Q: What surface of the target does this minibinder cover?

The target, a DUF995 domain-containing protein from Pseudomonadota: MKLNVCAARWSFAVATLAVAFNTTAADKGWLKLRGTALTQAFTNQDFGDGVHFAYQFLERGDLRGTDMGRPTQGYWRVAGSELCWRWTKSRDPEACYEVRQQGASIRLFLDGQEVLTGKLTPLSPKPMEVTR

The starting binder, 94 residues long: PSLKQRIAQRLFEKVLEELNTFAEEEFPEDIATEESLMDQYDDLIEFMERRVEEYREELGNPALDDVIDAVQSKTRQTIARTFKEFLEQIEENQ

Computed backbone of the complex, before any changes:
Amino acid sequence: MKLNVCAARWSFAVATLAVAFNTTAADKGWLKLRGTALTQAFTNQDFGDGVHFAYQFLERGDLRGTDMGRPTQGYWRVAGSELCWRWTKSRDPEACYEVRQQGASIRLFLDGQEVLTGKLTPLSPKPMEVTR
Amino acid sequence: PSLKQRIAQRLFEKVLEELNTFAEEEFPEDIATEESLMDQYDDLIEFMERRVEEYREELGNPALDDVIDAVQSKTRQTIARTFKEFLEQIEENQ
């Protein structure tokens, strides 16, 4: 009999189903965002930490910004309780995060672990393309 | 566990079973390359998101939206974890 590693196929085991689902905000003072609230919180906002990154979430789903000084571009969307984005120059799959908010402060979680923290600030209206 | 946790668990199990069936029926070949892995991953995510939204419509109960969202998030994480395991296997077998 041959053991073929390329015989790997998608199969999802249900043997360990004692799974806790995150159905509410657990942290004092932090609100889990979802659906329309999540869309509204990020639309036309800059999310950044003032030091390492700044990502601009544009209304039509465009995502632009800088990461460690390098320009980045991609797309974002909301899928239920998750904020998702994909960088156009990356072969990585779309990444999705649970979002918790306290005031302007945002914490993003992946698999229960905080992976990114920053603040939302409104995007400035663009200086008029026609004023000069 | 709470009522919401029990509902979430049942829905999660149903979605996982449907993902297994979808993959068995729709993916004709074993995973052999990173490209096929990424294509199949994208198809699983699209199927899962569609099925979750269909469950939301079928239940028609906004009080369960956070349950349904939690199931989607957990299912996505499960698919992503399996994706990473396969990617590691592909890289080892170059």

A: Its three helices cover a long target loop bearing Trp10, Phe12 and Phe21, and strands carrying charged residues such as Arg77 and Glu82. All structures and outcomes here are computed predictions, not laboratory measurements.

Q: Each round alters the parent, the best binder so far. What does A8L+R76V do?

A: It is predicted to impair binding severely, leaving no reliable pose. In the parent, binder Ala8 rests against target Phe21, and binder Arg76 forms a salt bridge with target Glu82. Leucine may crowd the first contact, while valine cannot supply the second.

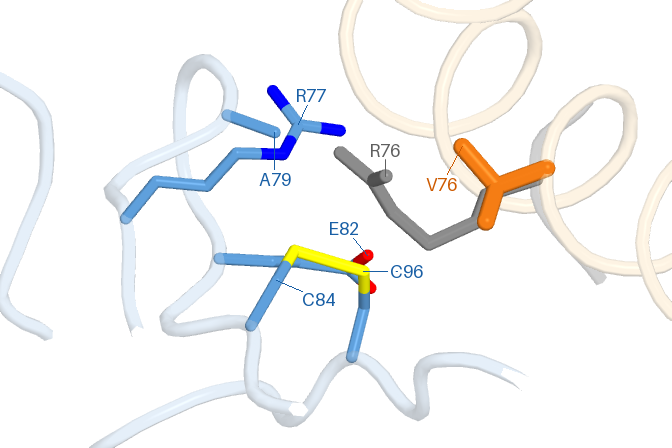
R76V, with the old side chain gray, the new one orange, and target residues including Arg77, Glu82 and Cys96 blue. Only one of the repeated predictions is pictured each time, with dashes for its possible hydrogen bonds; the text follows the consensus of the predictions, so the two can differ.

Q: And I31K+D69L?

A: It scores far below the parent, with no dependable placement. Binder Ile31 had packed against target Trp10, and binder Asp69 had paired with target Arg34. Charging a nonpolar contact and neutralizing a charged one could each hurt.

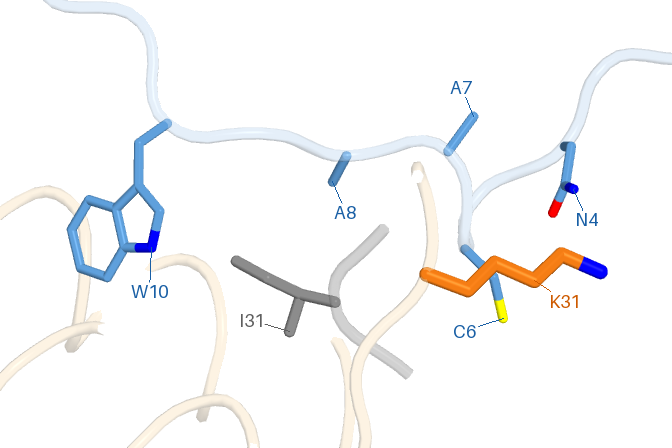
I31K overlaid on the parent's pose, near target Ala8 and Trp10.

Q: What about P28A+R76E?

A: Predicted binding is badly impaired, and the pose is uncertain. Binder Pro28 only grazed target Arg9, but glutamate at 76 would face target Glu82, probably turning attraction into repulsion.

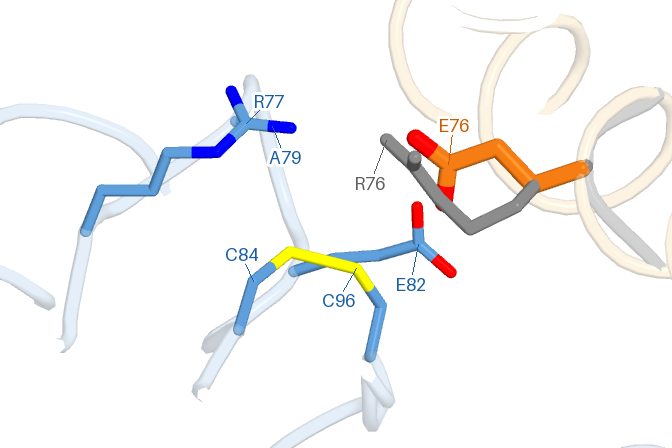
R76E overlaid on the parent's pose, beside target Arg77 and Glu82.

Q: How does R76E+Q89H fare?

A: It too scores far below the parent and cannot be placed reliably. Binder Gln89 hardly reached target Ala8, so the shared charge reversal is the likelier cause.

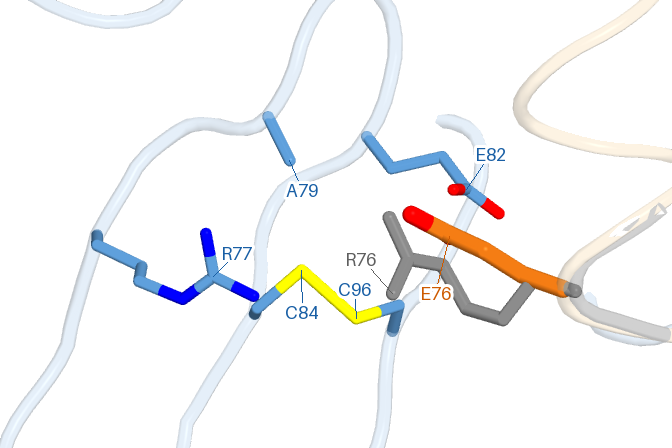
R76E superimposed on the parent's pose, with target Glu82 and Cys96.

Q: What happens with I31V+T82Q?

A: The pair is predicted to improve binding and becomes the parent. Binder Val31 keeps the backbone hydrogen bond to target Ala8. Like threonine, binder Gln82 lies against target Trp10 and Phe12, but it also hydrogen-bonds to the target's Ser11 backbone, so its longer reach may help.

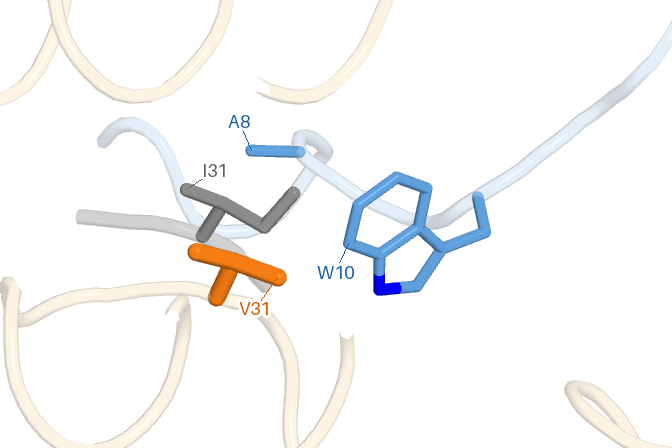
I31V beside target Ala8 and Trp10.

Q: And D42Y+D43A?

A: This scores above the parent and is carried forward. Binder position 42 trades a salt bridge with target Arg86 for packing against target Glu94 and a hydrogen bond to its backbone. Position 43 has no lasting contact either way, which suggests, without proving, that the tyrosine is responsible.

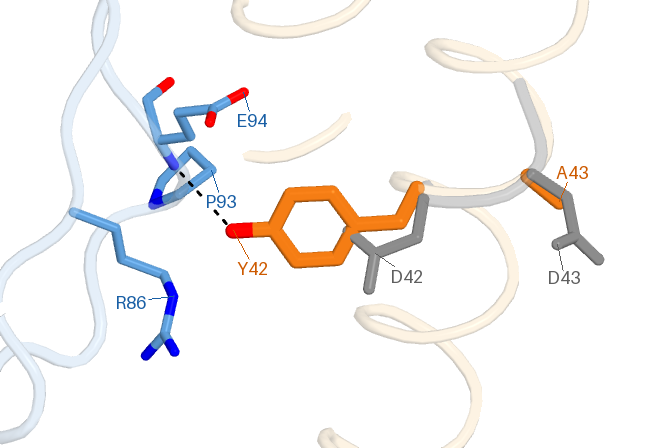
D42Y+D43A with target Arg86, Pro93 and Glu94.

Q: What does V31I+R56E do?

A: It is predicted to improve binding, and both substitutions stay. Binder Arg56 sat near target Arg34, two positive charges together, whereas glutamate forms a salt bridge there, plausibly relieving repulsion. Binder Ile31 touches target Val5 in this model, in place of valine's contacts with target Ala8.

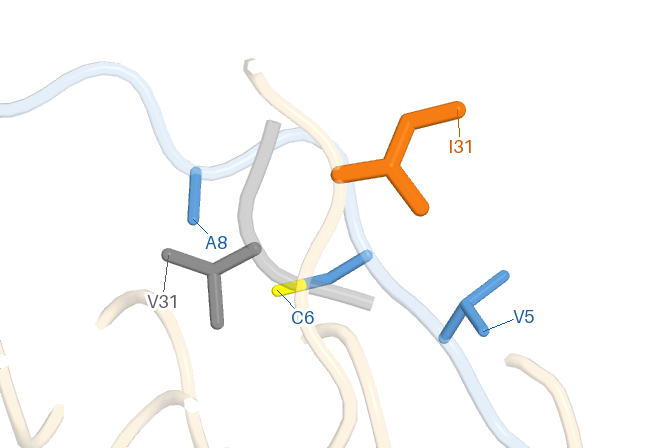
V31I, with the old binder overlaid on the new pose, near target Val5 and Ala8.

Q: How about K4I+Q40Y?

A: That scores below the parent and is dropped. Either residue at binder position 4 touches target Phe21. Tyrosine at 40 still packs against target Trp10 but lacks glutamine's hydrogen bond to it, and binder Phe27 and Phe83 lose contact with that tryptophan. The bulkier ring may disturb the fit.

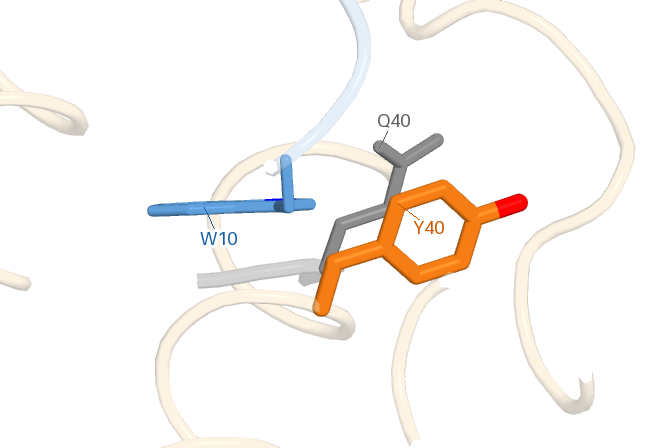
Q40Y beside target Trp10.

Q: And E56Q+Q89Y?

A: Predicted binding is essentially unchanged, so the parent stays. Binder Gln56 gives up the salt bridge to target Arg34, while binder Tyr89 gains packing against target Val5 and Ala8. These may cancel, or neither may matter much.

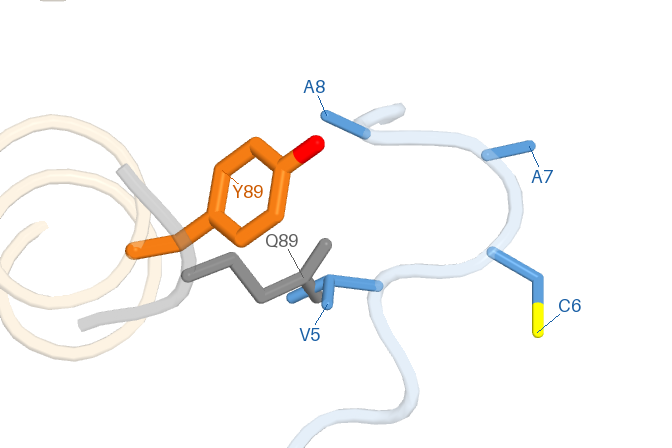
Q89Y near target Val5 and Ala8.

Q: What comes of T33L+Q82H?

A: It scores far below the parent. Binder Thr33 only brushed the target, leucine makes no stable contact, and histidine at 82 keeps glutamine's interactions. The binder's first helix shifts its contacts around target Leu17 and Phe21, but the local contacts do not explain so large a drop.

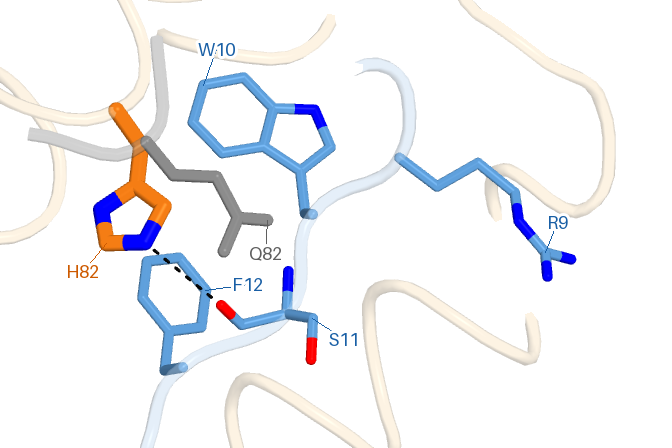
Q82H with target Trp10, Ser11 and Phe12.

Q: And E56G+A80T?

A: This is predicted to improve binding and becomes the parent. Neither new residue holds a target contact, and the bridge from position 56 to target Arg34 disappears, so the gain is unexplained. That bridge seems dispensable, and removing binder Arg56 may have been what mattered earlier.

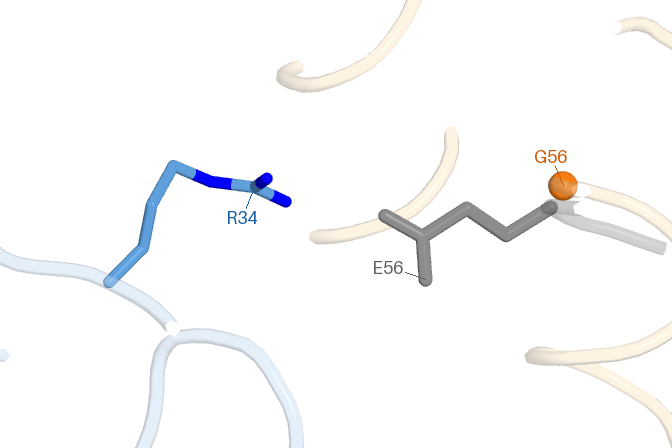
E56G near target Arg34.

Q: How does A32S+E34R compare?

A: It scores about level with the parent and is not kept. Binder position 32 stays clear of the target. Arginine at 34 replaces a salt bridge to target Arg91 with packing and a hydrogen bond to its backbone, perhaps offsetting the like charges.

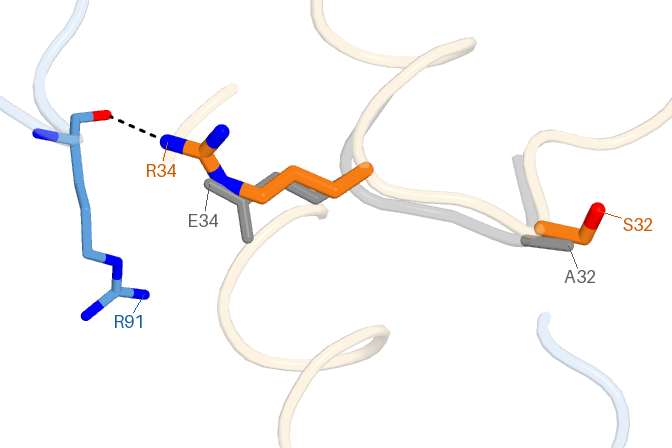
A32S+E34R with target Arg91.

Q: What about E13W+E49Q?

A: The pair is predicted to impair binding greatly. Binder Trp13 adds target Ala15 to the existing Val14 contact, but binder Gln9 loses its hydrogen bonds to the backbone of target Ala15 and Leu17. At binder position 49, a salt bridge to target Arg77 becomes a hydrogen bond. Either change could be costly.

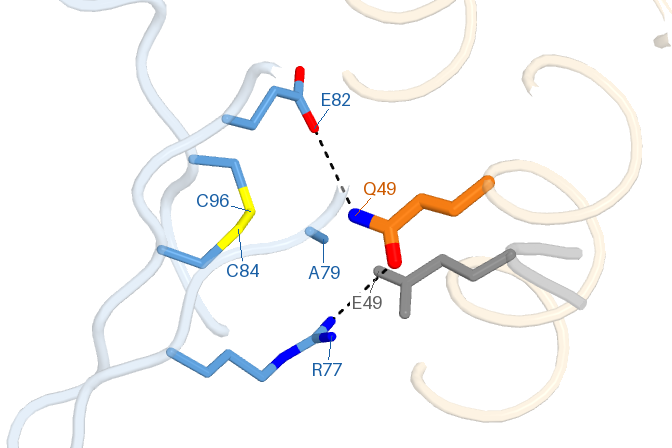
E49Q near target Arg77 and Glu82.

Q: What does A8L+R76V do on the current parent?

A: Again it scores far below, without a trustworthy pose. Binder Ala8 sits against both Leu17 and Phe21 of the target in this parent, and binder Arg76 still pairs with target Glu82. The intervening gains apparently cannot compensate for disturbing these sites.

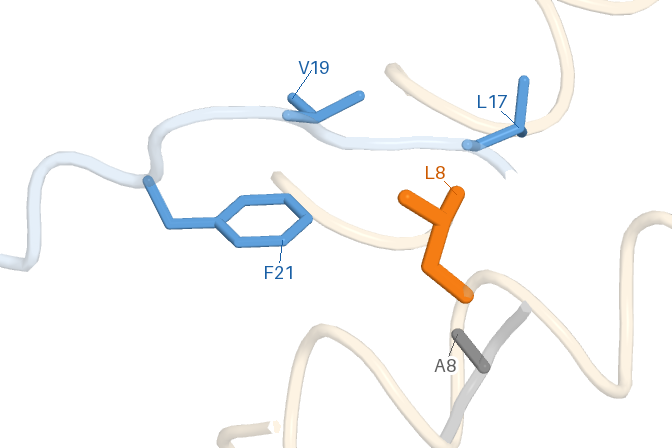
A8L among target Leu17, Val19 and Phe21.

Q: And A8E+R76A?

A: Modelled binding is severely impaired, with no clear pose. Glutamate would put a charge against nonpolar target Leu17 and Phe21, while alanine removes the bridge to target Glu82. Because binder Arg76 changes too, the cost at position 8 remains unknown.

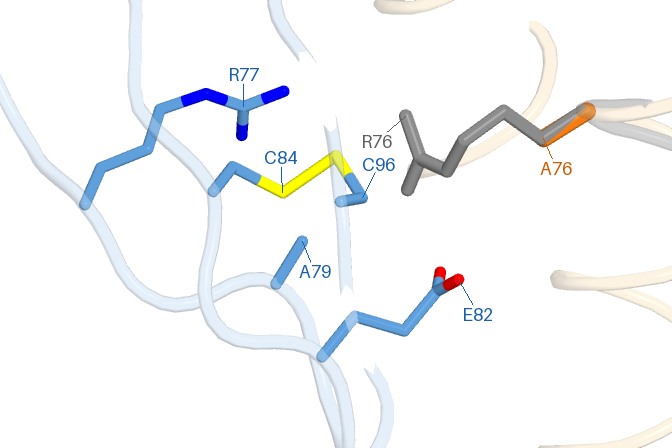
R76A overlaid on the parent's pose, near target Glu82 and Cys96.

Q: How does F12I+F86M fare?

A: Predicted binding holds steady, and the parent remains. Binder Ile12 keeps contact with target Leu17, though not Ala15, and binder Met86 covers target Ala8, Arg9 and Trp10 as phenylalanine did. Nonpolar bulk may suffice here without a ring.

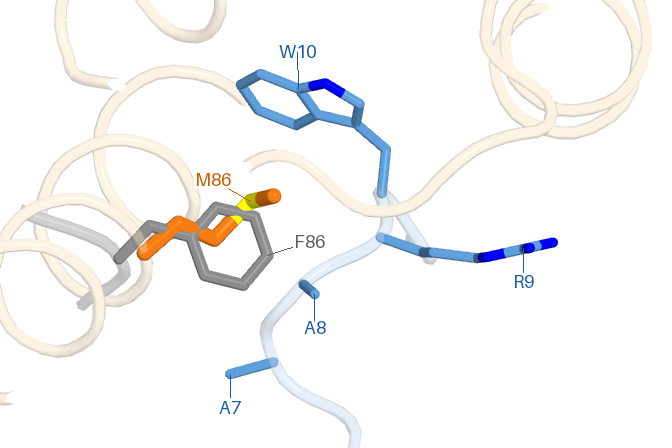
F86M against target Ala8, Arg9 and Trp10.

Q: What about Y42D+A70Q?

A: It scores below the parent and is set aside. Binder Asp42 regains target Arg86 but loses target Glu94. Glutamine at 70 keeps target Phe21, exchanging contact with target Val19 for a hydrogen bond to the target's Asn22 backbone. This fits a preference for tyrosine at 42, although position 70 may contribute.

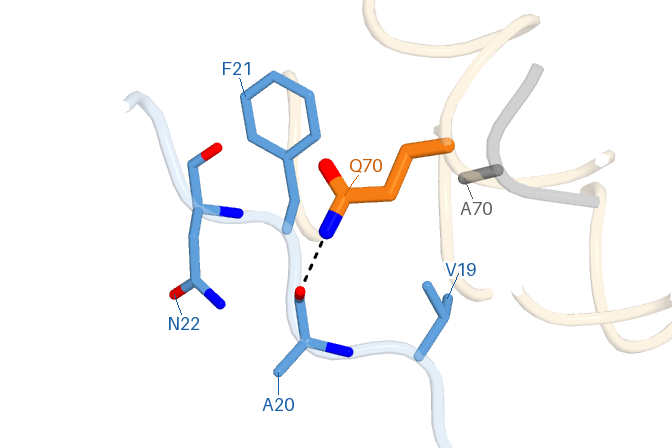
A70Q near target Val19, Phe21 and Asn22.

Q: And L44F+D69N?

A: It is predicted to impair binding sharply. Binder Asn69 keeps a hydrogen bond to target Ser81 but loses aspartate's salt bridges to target Lys32 and Arg34. Phenylalanine at 44 still meets target Trp10 and Phe12, yet binder Leu16, Ala23 and Phe27 lose contacts with those rings. Lost charge and crowding are both plausible causes.

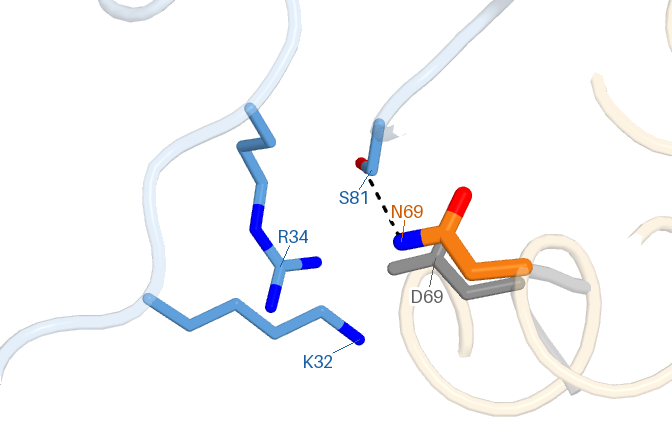
D69N with target Lys32, Arg34 and Ser81.

Q: Which design ranks highest overall?

A: The one carrying D42Y+D43A+R56G+A80T+T82Q relative to the start, which it scores far above in predicted binding: PSLKQRIAQRLFEKVLEELNTFAEEEFPEDIATEESLMDQYYALIEFMERRVEEYGEELGNPALDDVIDAVQSKTRQTITRQFKEFLEQIEENQ

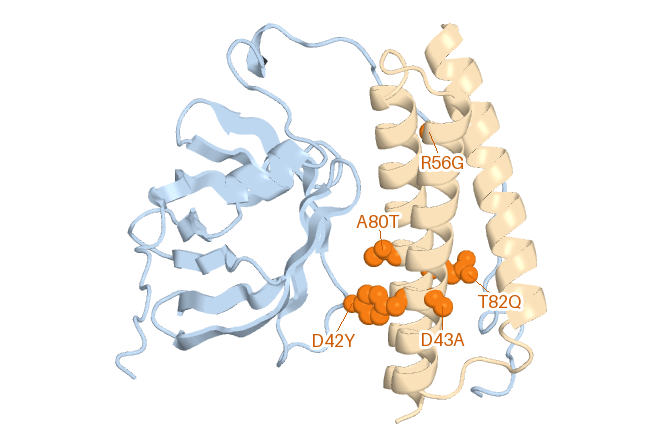
The final complex, with the target pale blue, the binder pale orange and side chains that differ from the start as orange spheres.

Q: What does this target want from a binder?

A: The predictions favor a close nonpolar fit around the target's loop. Binder Phe27, Ile31, Leu37, Tyr41, Leu44, Phe83 and Phe86 surround target Trp10, while binder Leu16, Leu19 and Ile79 cover target Phe12. Small alanines at binder positions 8 and 70 meet target Phe21. The amides of binder Gln9, Asn20 and Gln82 hydrogen-bond to the loop's backbone, and binder Gln40 to target Trp10.

On the charged surface, they favor binder Arg76 opposite target Glu82, binder Glu49 opposite target Arg77, and binder Asp69 near target Lys32 and Arg34, with binder Tyr42 against target Glu94.

Since substitutions come in pairs, individual preferences are inferences. The most consistent warning is against replacing binder Arg76. The predictions also disfavor neutralizing binder positions 49 or 69, keeping arginine at 56, and adding larger rings at 40, 44 or 82 around target Trp10.